Mutations in an antibody Fv designed against chloroplastic translation initiation factor IF-1

Target, chloroplastic translation initiation factor IF-1: MTIHKRIEFKGEVVECLSNAKFKVLLVNKVHVVATISGKIRRNNIRILVGDQVLVELSPYDLKKGRIVYRSRKNKKNN

Starting Fv, numbered sequentially along each chain: VH: QVQLVQSGAEVKKPGASVKVSCKASGYTLTNSYMHWVRQAPGQGLEWIGEFFTPIGVTNYNEKFKSKATMTVDTSTNTAYMELSSLRSEDTAVYYCASPPRGSPGNELHYWGQGTLVTVSS VL: DIQMTQSPSSLSASVGDRVTITCSASSSVRGLYWYQQKPGKAPKLLIYDASNLQSGVPSRFSGSGSGTDYTFTISSLQPEDIATYYCQQSSLYTSTFGQGTKVEIK

Computed backbone of the complex, before any changes:
């Protein structure tokens, strides 16, 4: 059983790499390659370049992470 | 339940330093962002910077890089901001403020009560 | 640095009036927030992410916009809404407030 607390880094999506991967610039000025969490996928949340996100880093590879939250955007009124 | 309680008002002479404290309760600073904002009398809000506690990352407004130094003491759950080489134009109310835990944005939901720093001869 | 131009700098309106405040950025912004500040008090967050109403904030307050142009609206001005209102942009590394809009009852 792990006792490590998850650390969630603020980041900005700078590139969409593949269907499941994104290049994200983190608050500490490091780039990582991130996938999306199950929560993001289940809620049909689309991740786009420029999105503000929270990234949970892999404890085994600090260049890899998982997007766990995205800022909610305003729906356009028509 | 979350509260940010700041140290009391300070009166300083030009050239002095001041250290403002911001004690958090209702959450721990170990996984948080702490922001500092100032407001000179009759003026608008100015963002000073942010501190990301887990790894000590700081991002400063360029205007304040040589003026302000932000730190956090996790053992006392207290954030600090030190202002150096004080001038009369540094007279302002200084706020600590923090986004909600788990927010990817910088919406400042929690605010301290403010600390007036007065710089006069 | 992103410049935030808030307009108007002040306004005076009657109880029940619709009040509109705008914020324009010098380049596209990512996070946009609106605050209310009453004299002698810390700012209070009203709107986050341009249009999301903070919990406990009356529904007469709203926000809209994207890119560089953002609008804050009070649909029916109440006496307790006398305050100064600020927009705030944030990026990953920096944040900027607008200069504020003082709202008064005439």
């Amino acid at each position: 059983m792990t006792i490590h607390k998850r650390i969630e880094f603020k980041g900005e999506v700078v590139e969409c790499l593949s269907n499941a991967k994104f290049k994200v610039l983190l608050v500490n000025k490091v780039h990582v390659v991130a996938t999306i969490s199950g929560k993001i996928r289940r809620n049909n949340i689309r991740i786009l370049v420029g999105d503000q996100v929270l990234v949970e880093l892999s404890p085994y590879d600090l260049k890899k992470g998982r997007i766990v939250y995205r800022s909610r955007k305003n729906k356009k009124n028509n | 339940q979350v509260q940010l309680v700041q140290s009391g008002a300070e009166v300083k002479k030009p050239g002095a330093s001041v250290k403002v404290s911001c004690k958090a309760s209702g959450y721990t600073l170990t996984n948080s962002y702490m922001h500092w904002v100032r407001q000179a009398p009759g003026q608008g809000l100015e963002w000073i910077g942010e501190f990301f506690t887990p790894i000590g990352v700081t991002n400063y407004n360029e205007k304040f890089k040589s003026k302000a130094t932000m730190t956090v003491d996790t053992s006392t759950n207290t954030a600090y901001m030190e202002l150096s080489s004080l001038r009369s134009e540094d007279t302002a109310v200084y706020y600590c403020a923090s986004p909600p835990r788990g927010s990817p944005g910088n919406e400042l939901h929690y605010w301290g009560q403010g600390t007036l720093v007065t710089v006069s001869s | 640095d992103i410049q935030m131009t808030q307009s108007p700098s002040s306004l005076s309106a009657s109880v029940g009036d619709r009040v509109t405040i705008t914020c324009s950025a010098s380049s596209s912004v990512r996070g946009l927030y609106w605050y209310q500040q009453k004299p002698g008090k810390a700012p209070k967050l009203l709107i986050y992410d341009a249009s999301n109403l903070q919990s406990g904030v009356p529904s007469r307050f709203s926000g809209s916009g994207s890119g560089t142009d953002y609008t804050f609206t009070i649909s029916s001005l109440q006496p307790e809404d006398i305050a100064t209102y600020y927009c705030q942009q944030s990026s990953l590394y920096t944040s900027t407030f607008g200069q504020g809009t003082k709202v008064e009852i005439k």

All structures and outcomes here are computed predictions, and none has been checked by experiment.

1. The first candidate carries VL p.Tyr93Asp, replacing a CDR-L3 ring that rests against target Leu25, Val27 and Lys29. It is predicted to bind more weakly than the starting design, which remains the current lead. No reliable binding geometry emerges, but a short, charged side chain probably suits this largely nonpolar patch poorly.

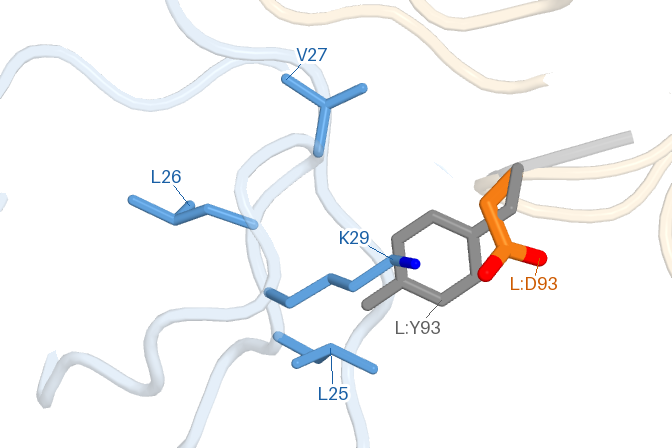
VL p.Tyr93Asp, with the old side chain in gray, the new one in orange, and target Leu25, Leu26, Val27 and Lys29 in blue. These views use one predicted model apiece and draw its polar contacts as dashes; the description keeps to bonds found in a majority of the models.

2. In VH p.Asn106Ser / VL p.Arg30Asn, the original asparagine hydrogen-bonds to target Lys10, while the arginine forms a salt bridge with target Glu12 and touches Gln52. The result is a predicted loss. The complex cannot be modelled with confidence, so the removal of either polar interaction could be responsible.

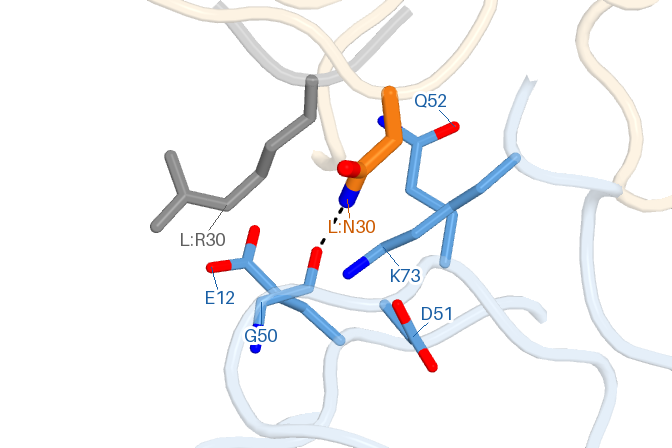
VL p.Arg30Asn near target Glu12, Gly50 and Gln52.

3. VL p.Gly31Leu adds a side chain where a CDR-L1 glycine only grazes target Gln52. A predicted gain makes this the current lead. The leucine lies against Gln52, probably filling empty space. Elsewhere, VL Asp49 and Tyr93 gain hydrogen bonds to the backbone of target Arg72 and Leu26, respectively, while VH Pro104 and VL Arg30 lose some packing.

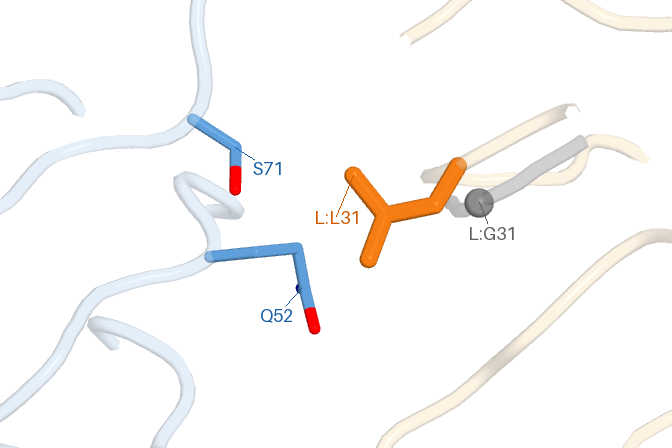
VL p.Gly31Leu beside target Gln52 and Ser71.

4. VH p.Gly102Arg / VL p.Tyr93Leu replaces a CDR-H3 glycine that skims target Glu8 and Leu54, and the tyrosine contacting target Leu25, Leu26, Val27 and Lys29. This candidate is predicted to bind more tightly, and both mutations are kept. VH Arg102 forms a salt bridge with Glu8, VL Leu93 retains Val27 and Lys29, and VH Asn59 gains a hydrogen bond to the Val27 backbone. The new charge pair plausibly helps, but neither mutation is tested alone.

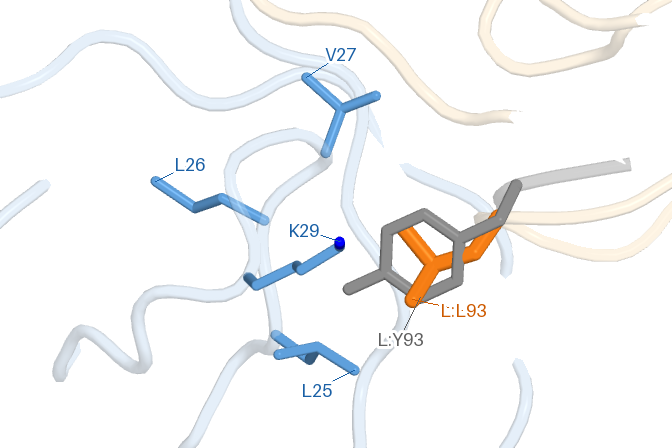
VL p.Tyr93Leu with target Leu25, Leu26, Val27 and Lys29.

5. VH p.Tyr33Ala removes a CDR-H1 ring that touches target Lys10 and Val27 and hydrogen-bonds to the Lys10 backbone. Predicted binding is essentially unchanged, and the current lead keeps its tyrosine. Alanine makes no lasting contact, and a few CDR-H2 contacts also go. New packing by VH Phe52 and Pro104 against Lys10, and by VH Arg102 against target Leu54, may compensate.

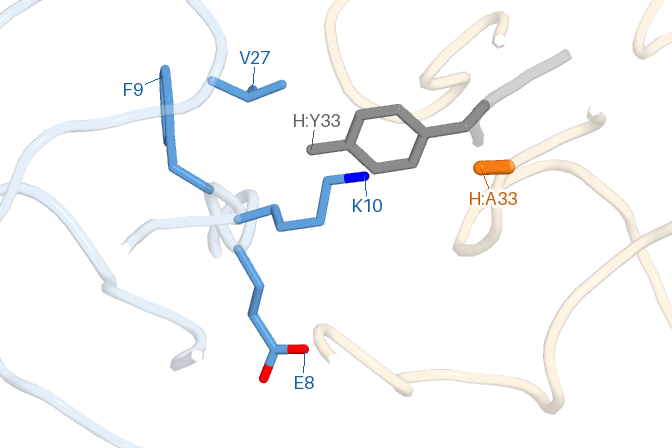
VH p.Tyr33Ala near target Phe9, Lys10 and Val27.

6. VH p.Arg102His / p.Pro104Lys alters the arginine paired with target Glu8 and the proline seated against target Gln52, Val53, Leu54, Tyr69 and Ser71. A large predicted loss follows, with no dependable placement of the Fv. Histidine, being mostly neutral, probably forfeits the salt bridge, while lysine brings charge and flexibility to a partly hydrophobic surface. Their effects cannot be separated.

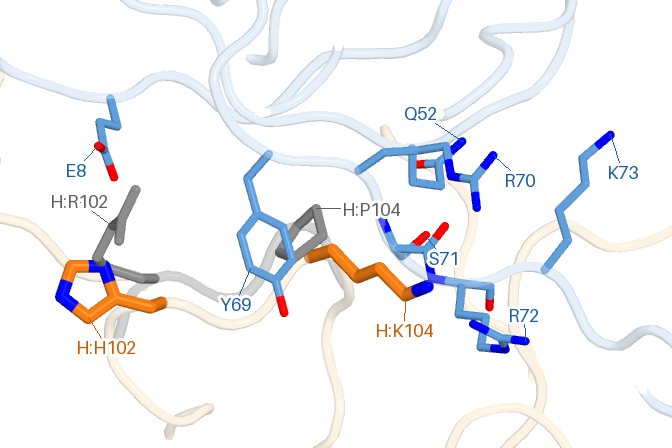
VH p.Arg102His / p.Pro104Lys laid onto the earlier design's pose, with target Glu8, Gln52, Tyr69 and Ser71.

7. VL p.Leu92Gln / p.Leu93Phe changes adjacent leucines, the first spanning target Lys10 to Glu12 and Leu25 to Val27, the second touching Val27 and Lys29. The pair is predicted to bind more weakly. VL Gln92 keeps only glancing contacts, and VL Phe93 takes over much of its surface. The ring apparently cannot make up for a polar residue at VL 92, although either mutation may contribute.

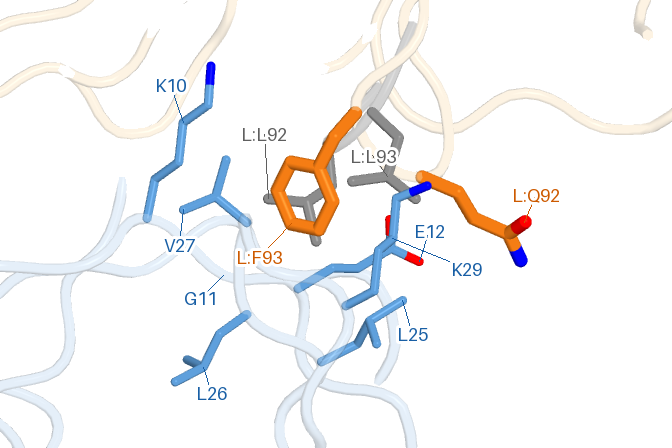
VL p.Leu92Gln / p.Leu93Phe with target Lys10 to Glu12, Leu25 to Val27, and Lys29.

8. VL p.Leu92Gly removes the side chain bridging those same two target segments. The outcome is a predicted loss. The glycine backbone hydrogen-bonds to target Glu12, and the VH Thr58 backbone to target Lys29, but these bonds seem a poor exchange for the surface that leucine buries.

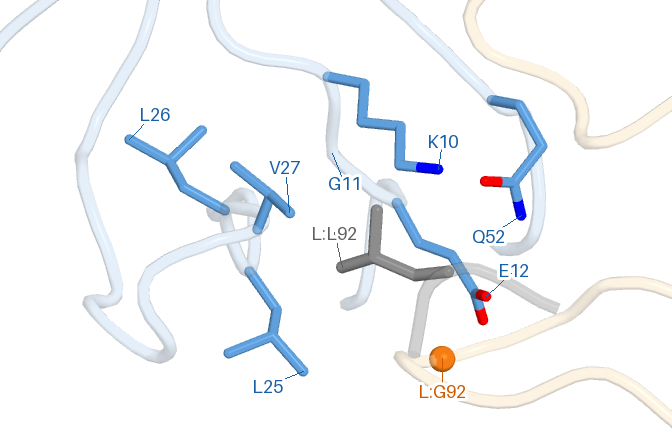
VL p.Leu92Gly with target Lys10 to Glu12 and Leu25 to Val27.

9. VL p.Arg30Glu reverses the charge of a residue that pairs with target Glu12 and hydrogen-bonds to the backbone of target Gly50. The candidate is predicted to bind much more weakly. Glutamate only brushes target Gly50 and Lys73. Both bonds are gone, and repulsion from Glu12 probably adds to the cost.

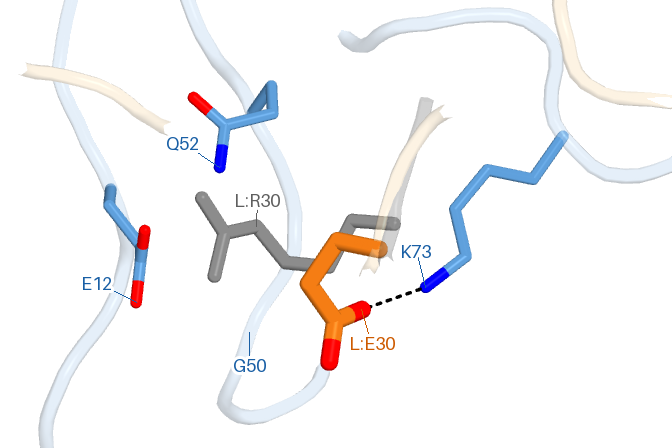
VL p.Arg30Glu near target Glu12, Gly50 and Lys73.

10. VH p.Phe52Tyr adds a hydroxyl to the CDR-H2 ring lying against target Ile7, Phe9 and Val27. This gives a predicted loss. Tyrosine trades that packing for a hydrogen bond to the target Glu8 backbone, and VH Ile55 loses target Asn28. Satisfying the hydroxyl may draw the ring off its hydrophobic patch.

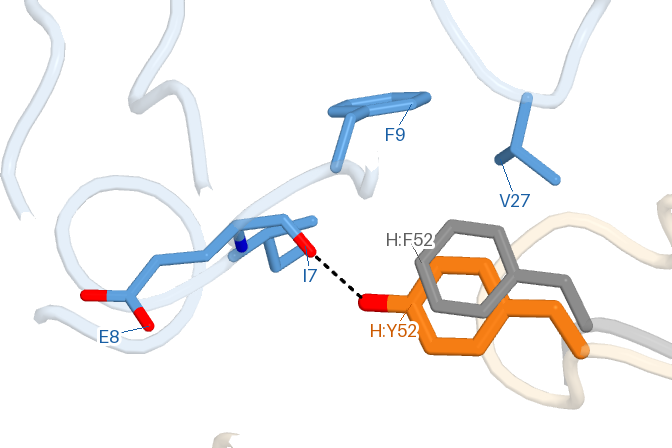
VH p.Phe52Tyr with target Ile7, Glu8, Phe9 and Val27.

11. VL p.Leu92Glu puts an acid in place of the leucine covering target Lys10 to Glu12 and Leu25 to Val27. The predicted loss is large. Only a faint contact with Glu12 remains, probably because a carboxylate is costly to bury, especially beside another acid.

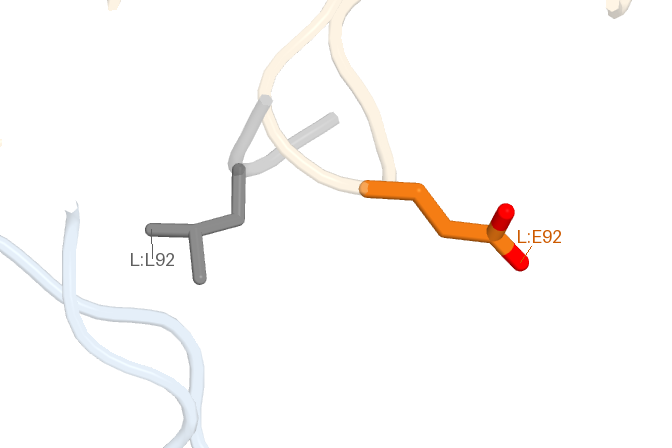
VL p.Leu92Glu, with the old binder laid onto the new pose.

12. VH p.Val57His / VL p.Leu92Phe enlarges a valine touching target Asn28 and the same bridging leucine. Weaker binding is predicted. Both new residues keep their predecessors' partners, so the contacts offer little explanation beyond a lost hydrogen bond from VL Arg30 to the target Gly50 backbone.

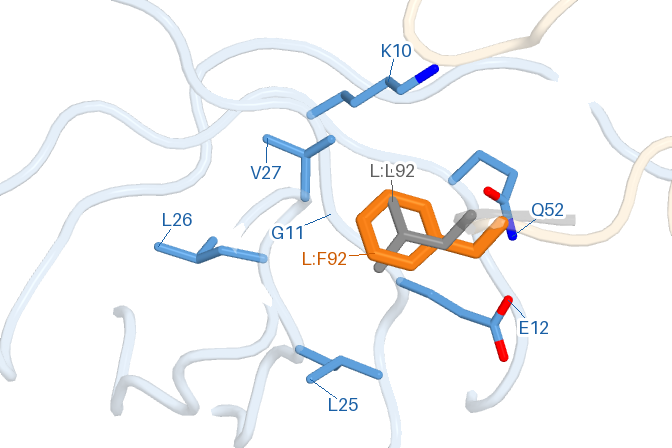
VL p.Leu92Phe with target Lys10 to Glu12 and Leu25 to Val27.

13. VH p.Phe52Val / p.Pro104Trp shrinks the residue on target Ile7, Phe9 and Val27 and enlarges the one on target Gln52 to Leu54, Tyr69 and Ser71. The combination is predicted to bind far more weakly. Valine reaches only Val27. Tryptophan hydrogen-bonds to the backbone of target Gly11 and Val53 but leaves Tyr69 and Ser71. Lost aromatic packing, a reshaped CDR-H3, or both may outweigh the new bonds.

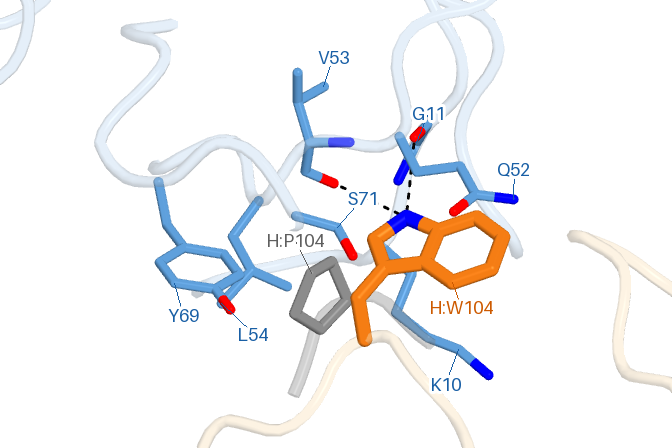
VH p.Pro104Trp with target Lys10, Gly11 and Gln52 to Leu54.

14. VH p.Ile55Ser / p.Pro104Ala replaces an isoleucine touching target Phe9 and Asn28, along with the same proline. A large predicted loss results. Serine keeps only Phe9, alanine gives up target Gln52 and Ser71, and VH Phe52 and Pro54 lose target Val27 and Ile7, respectively. Thinner packing across both loops is a likely cause.

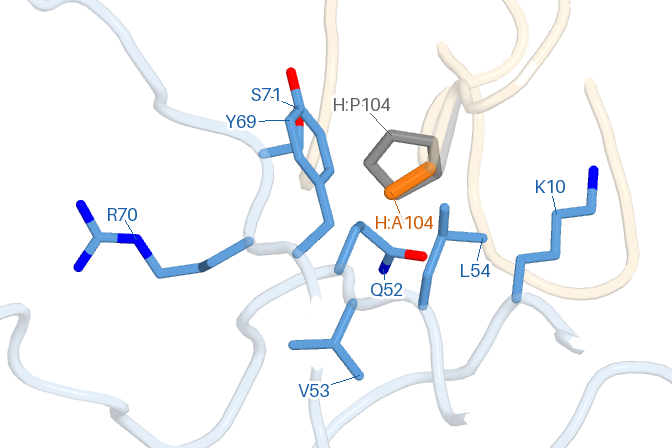
VH p.Pro104Ala with target Gln52 to Leu54, Tyr69 and Ser71.

15. VL p.Leu92Tyr introduces a phenol ring where leucine spans target Lys10 to Glu12 and Leu25 to Val27. Predicted binding falls sharply. Tyrosine contacts only Glu12, through packing and a backbone hydrogen bond, which suggests that it is too long or too polar for the site.

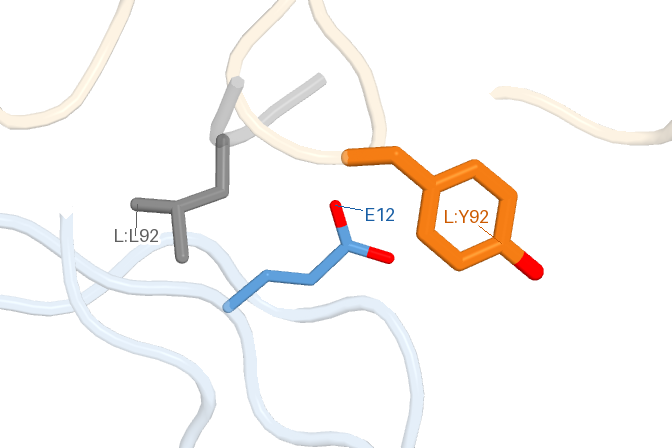
VL p.Leu92Tyr near target Glu12, with the old binder laid onto the new pose.

16. VH p.Ser103Val / VL p.Ser91Gly changes two serines with marginal contacts, the first to target Lys10 and Leu54, the second to target Gln52. The candidate is predicted to bind more tightly and becomes the current lead. The new residues remain just as peripheral, so contacts do not explain the gain. One or both may adjust loop shape next to VH Pro104 or VL Leu92.

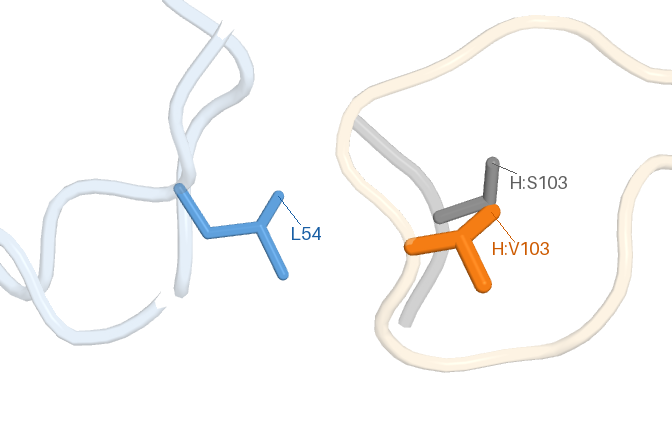
VH p.Ser103Val beside target Leu54.

17. VL p.Arg30Asn, now on its own, replaces the arginine that pairs with target Glu12 and lies against Gln52. It brings a predicted loss. Asparagine touches target Gly50 and hydrogen-bonds to its backbone, but this short, neutral side chain apparently cannot compensate for the missing salt bridge.

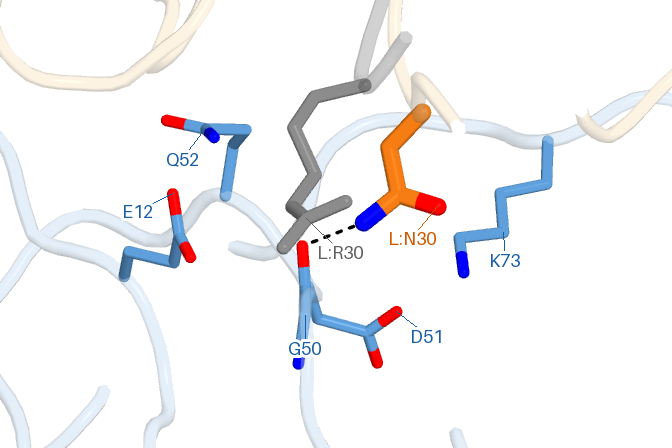
VL p.Arg30Asn with target Glu12, Gly50 and Gln52.

The best design is candidate 16, carrying VH p.Gly102Arg / p.Ser103Val and VL p.Gly31Leu / p.Ser91Gly / p.Tyr93Leu. It is predicted to bind far more tightly than the starting Fv, with moderate confidence in the modelled interface.

Final Fv: VH: QVQLVQSGAEVKKPGASVKVSCKASGYTLTNSYMHWVRQAPGQGLEWIGEFFTPIGVTNYNEKFKSKATMTVDTSTNTAYMELSSLRSEDTAVYYCASPPRRVPGNELHYWGQGTLVTVSS VL: DIQMTQSPSSLSASVGDRVTITCSASSSVRLLYWYQQKPGKAPKLLIYDASNLQSGVPSRFSGSGSGTDYTFTISSLQPEDIATYYCQQSGLLTSTFGQGTKVEIK

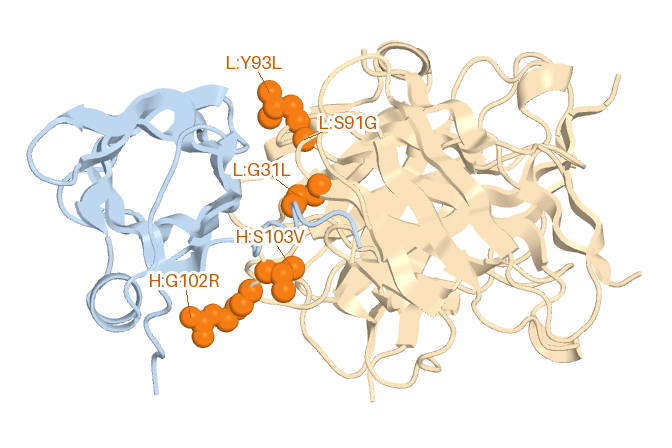
The final complex, with the target in pale blue, the binder in pale orange, and side chains that differ from the start as orange spheres.

The predictions favor closely fitted nonpolar side chains at the center of the interface. VL Leu92, across target Lys10 to Glu12 and Leu25 to Val27, and VH Phe52, on target Ile7, Phe9 and Val27, have the clearest support. A leucine at VL 31 adds useful packing against target Gln52. VH Pro104, on target Gln52 to Leu54 and Ser71, also appears important, although it is only ever changed alongside another residue.

Around this core, the predictions favor complementary charges, chiefly VL Arg30 opposite target Glu12. VH Arg102 opposite target Glu8 is supported only by paired mutations, as are VH Val103, VL Gly91 and VL Leu93. The salt bridge from VH Glu50 to target Lys10 is untested, and VH Tyr33 appears dispensable despite its contacts.

The predictions disfavor acids at VL 30, 92 and 93, glycine or tyrosine at VL 92, and a hydroxyl on VH Phe52. Candidates that gain a hydrogen bond at the expense of core packing or a salt bridge are consistently predicted to bind more weakly.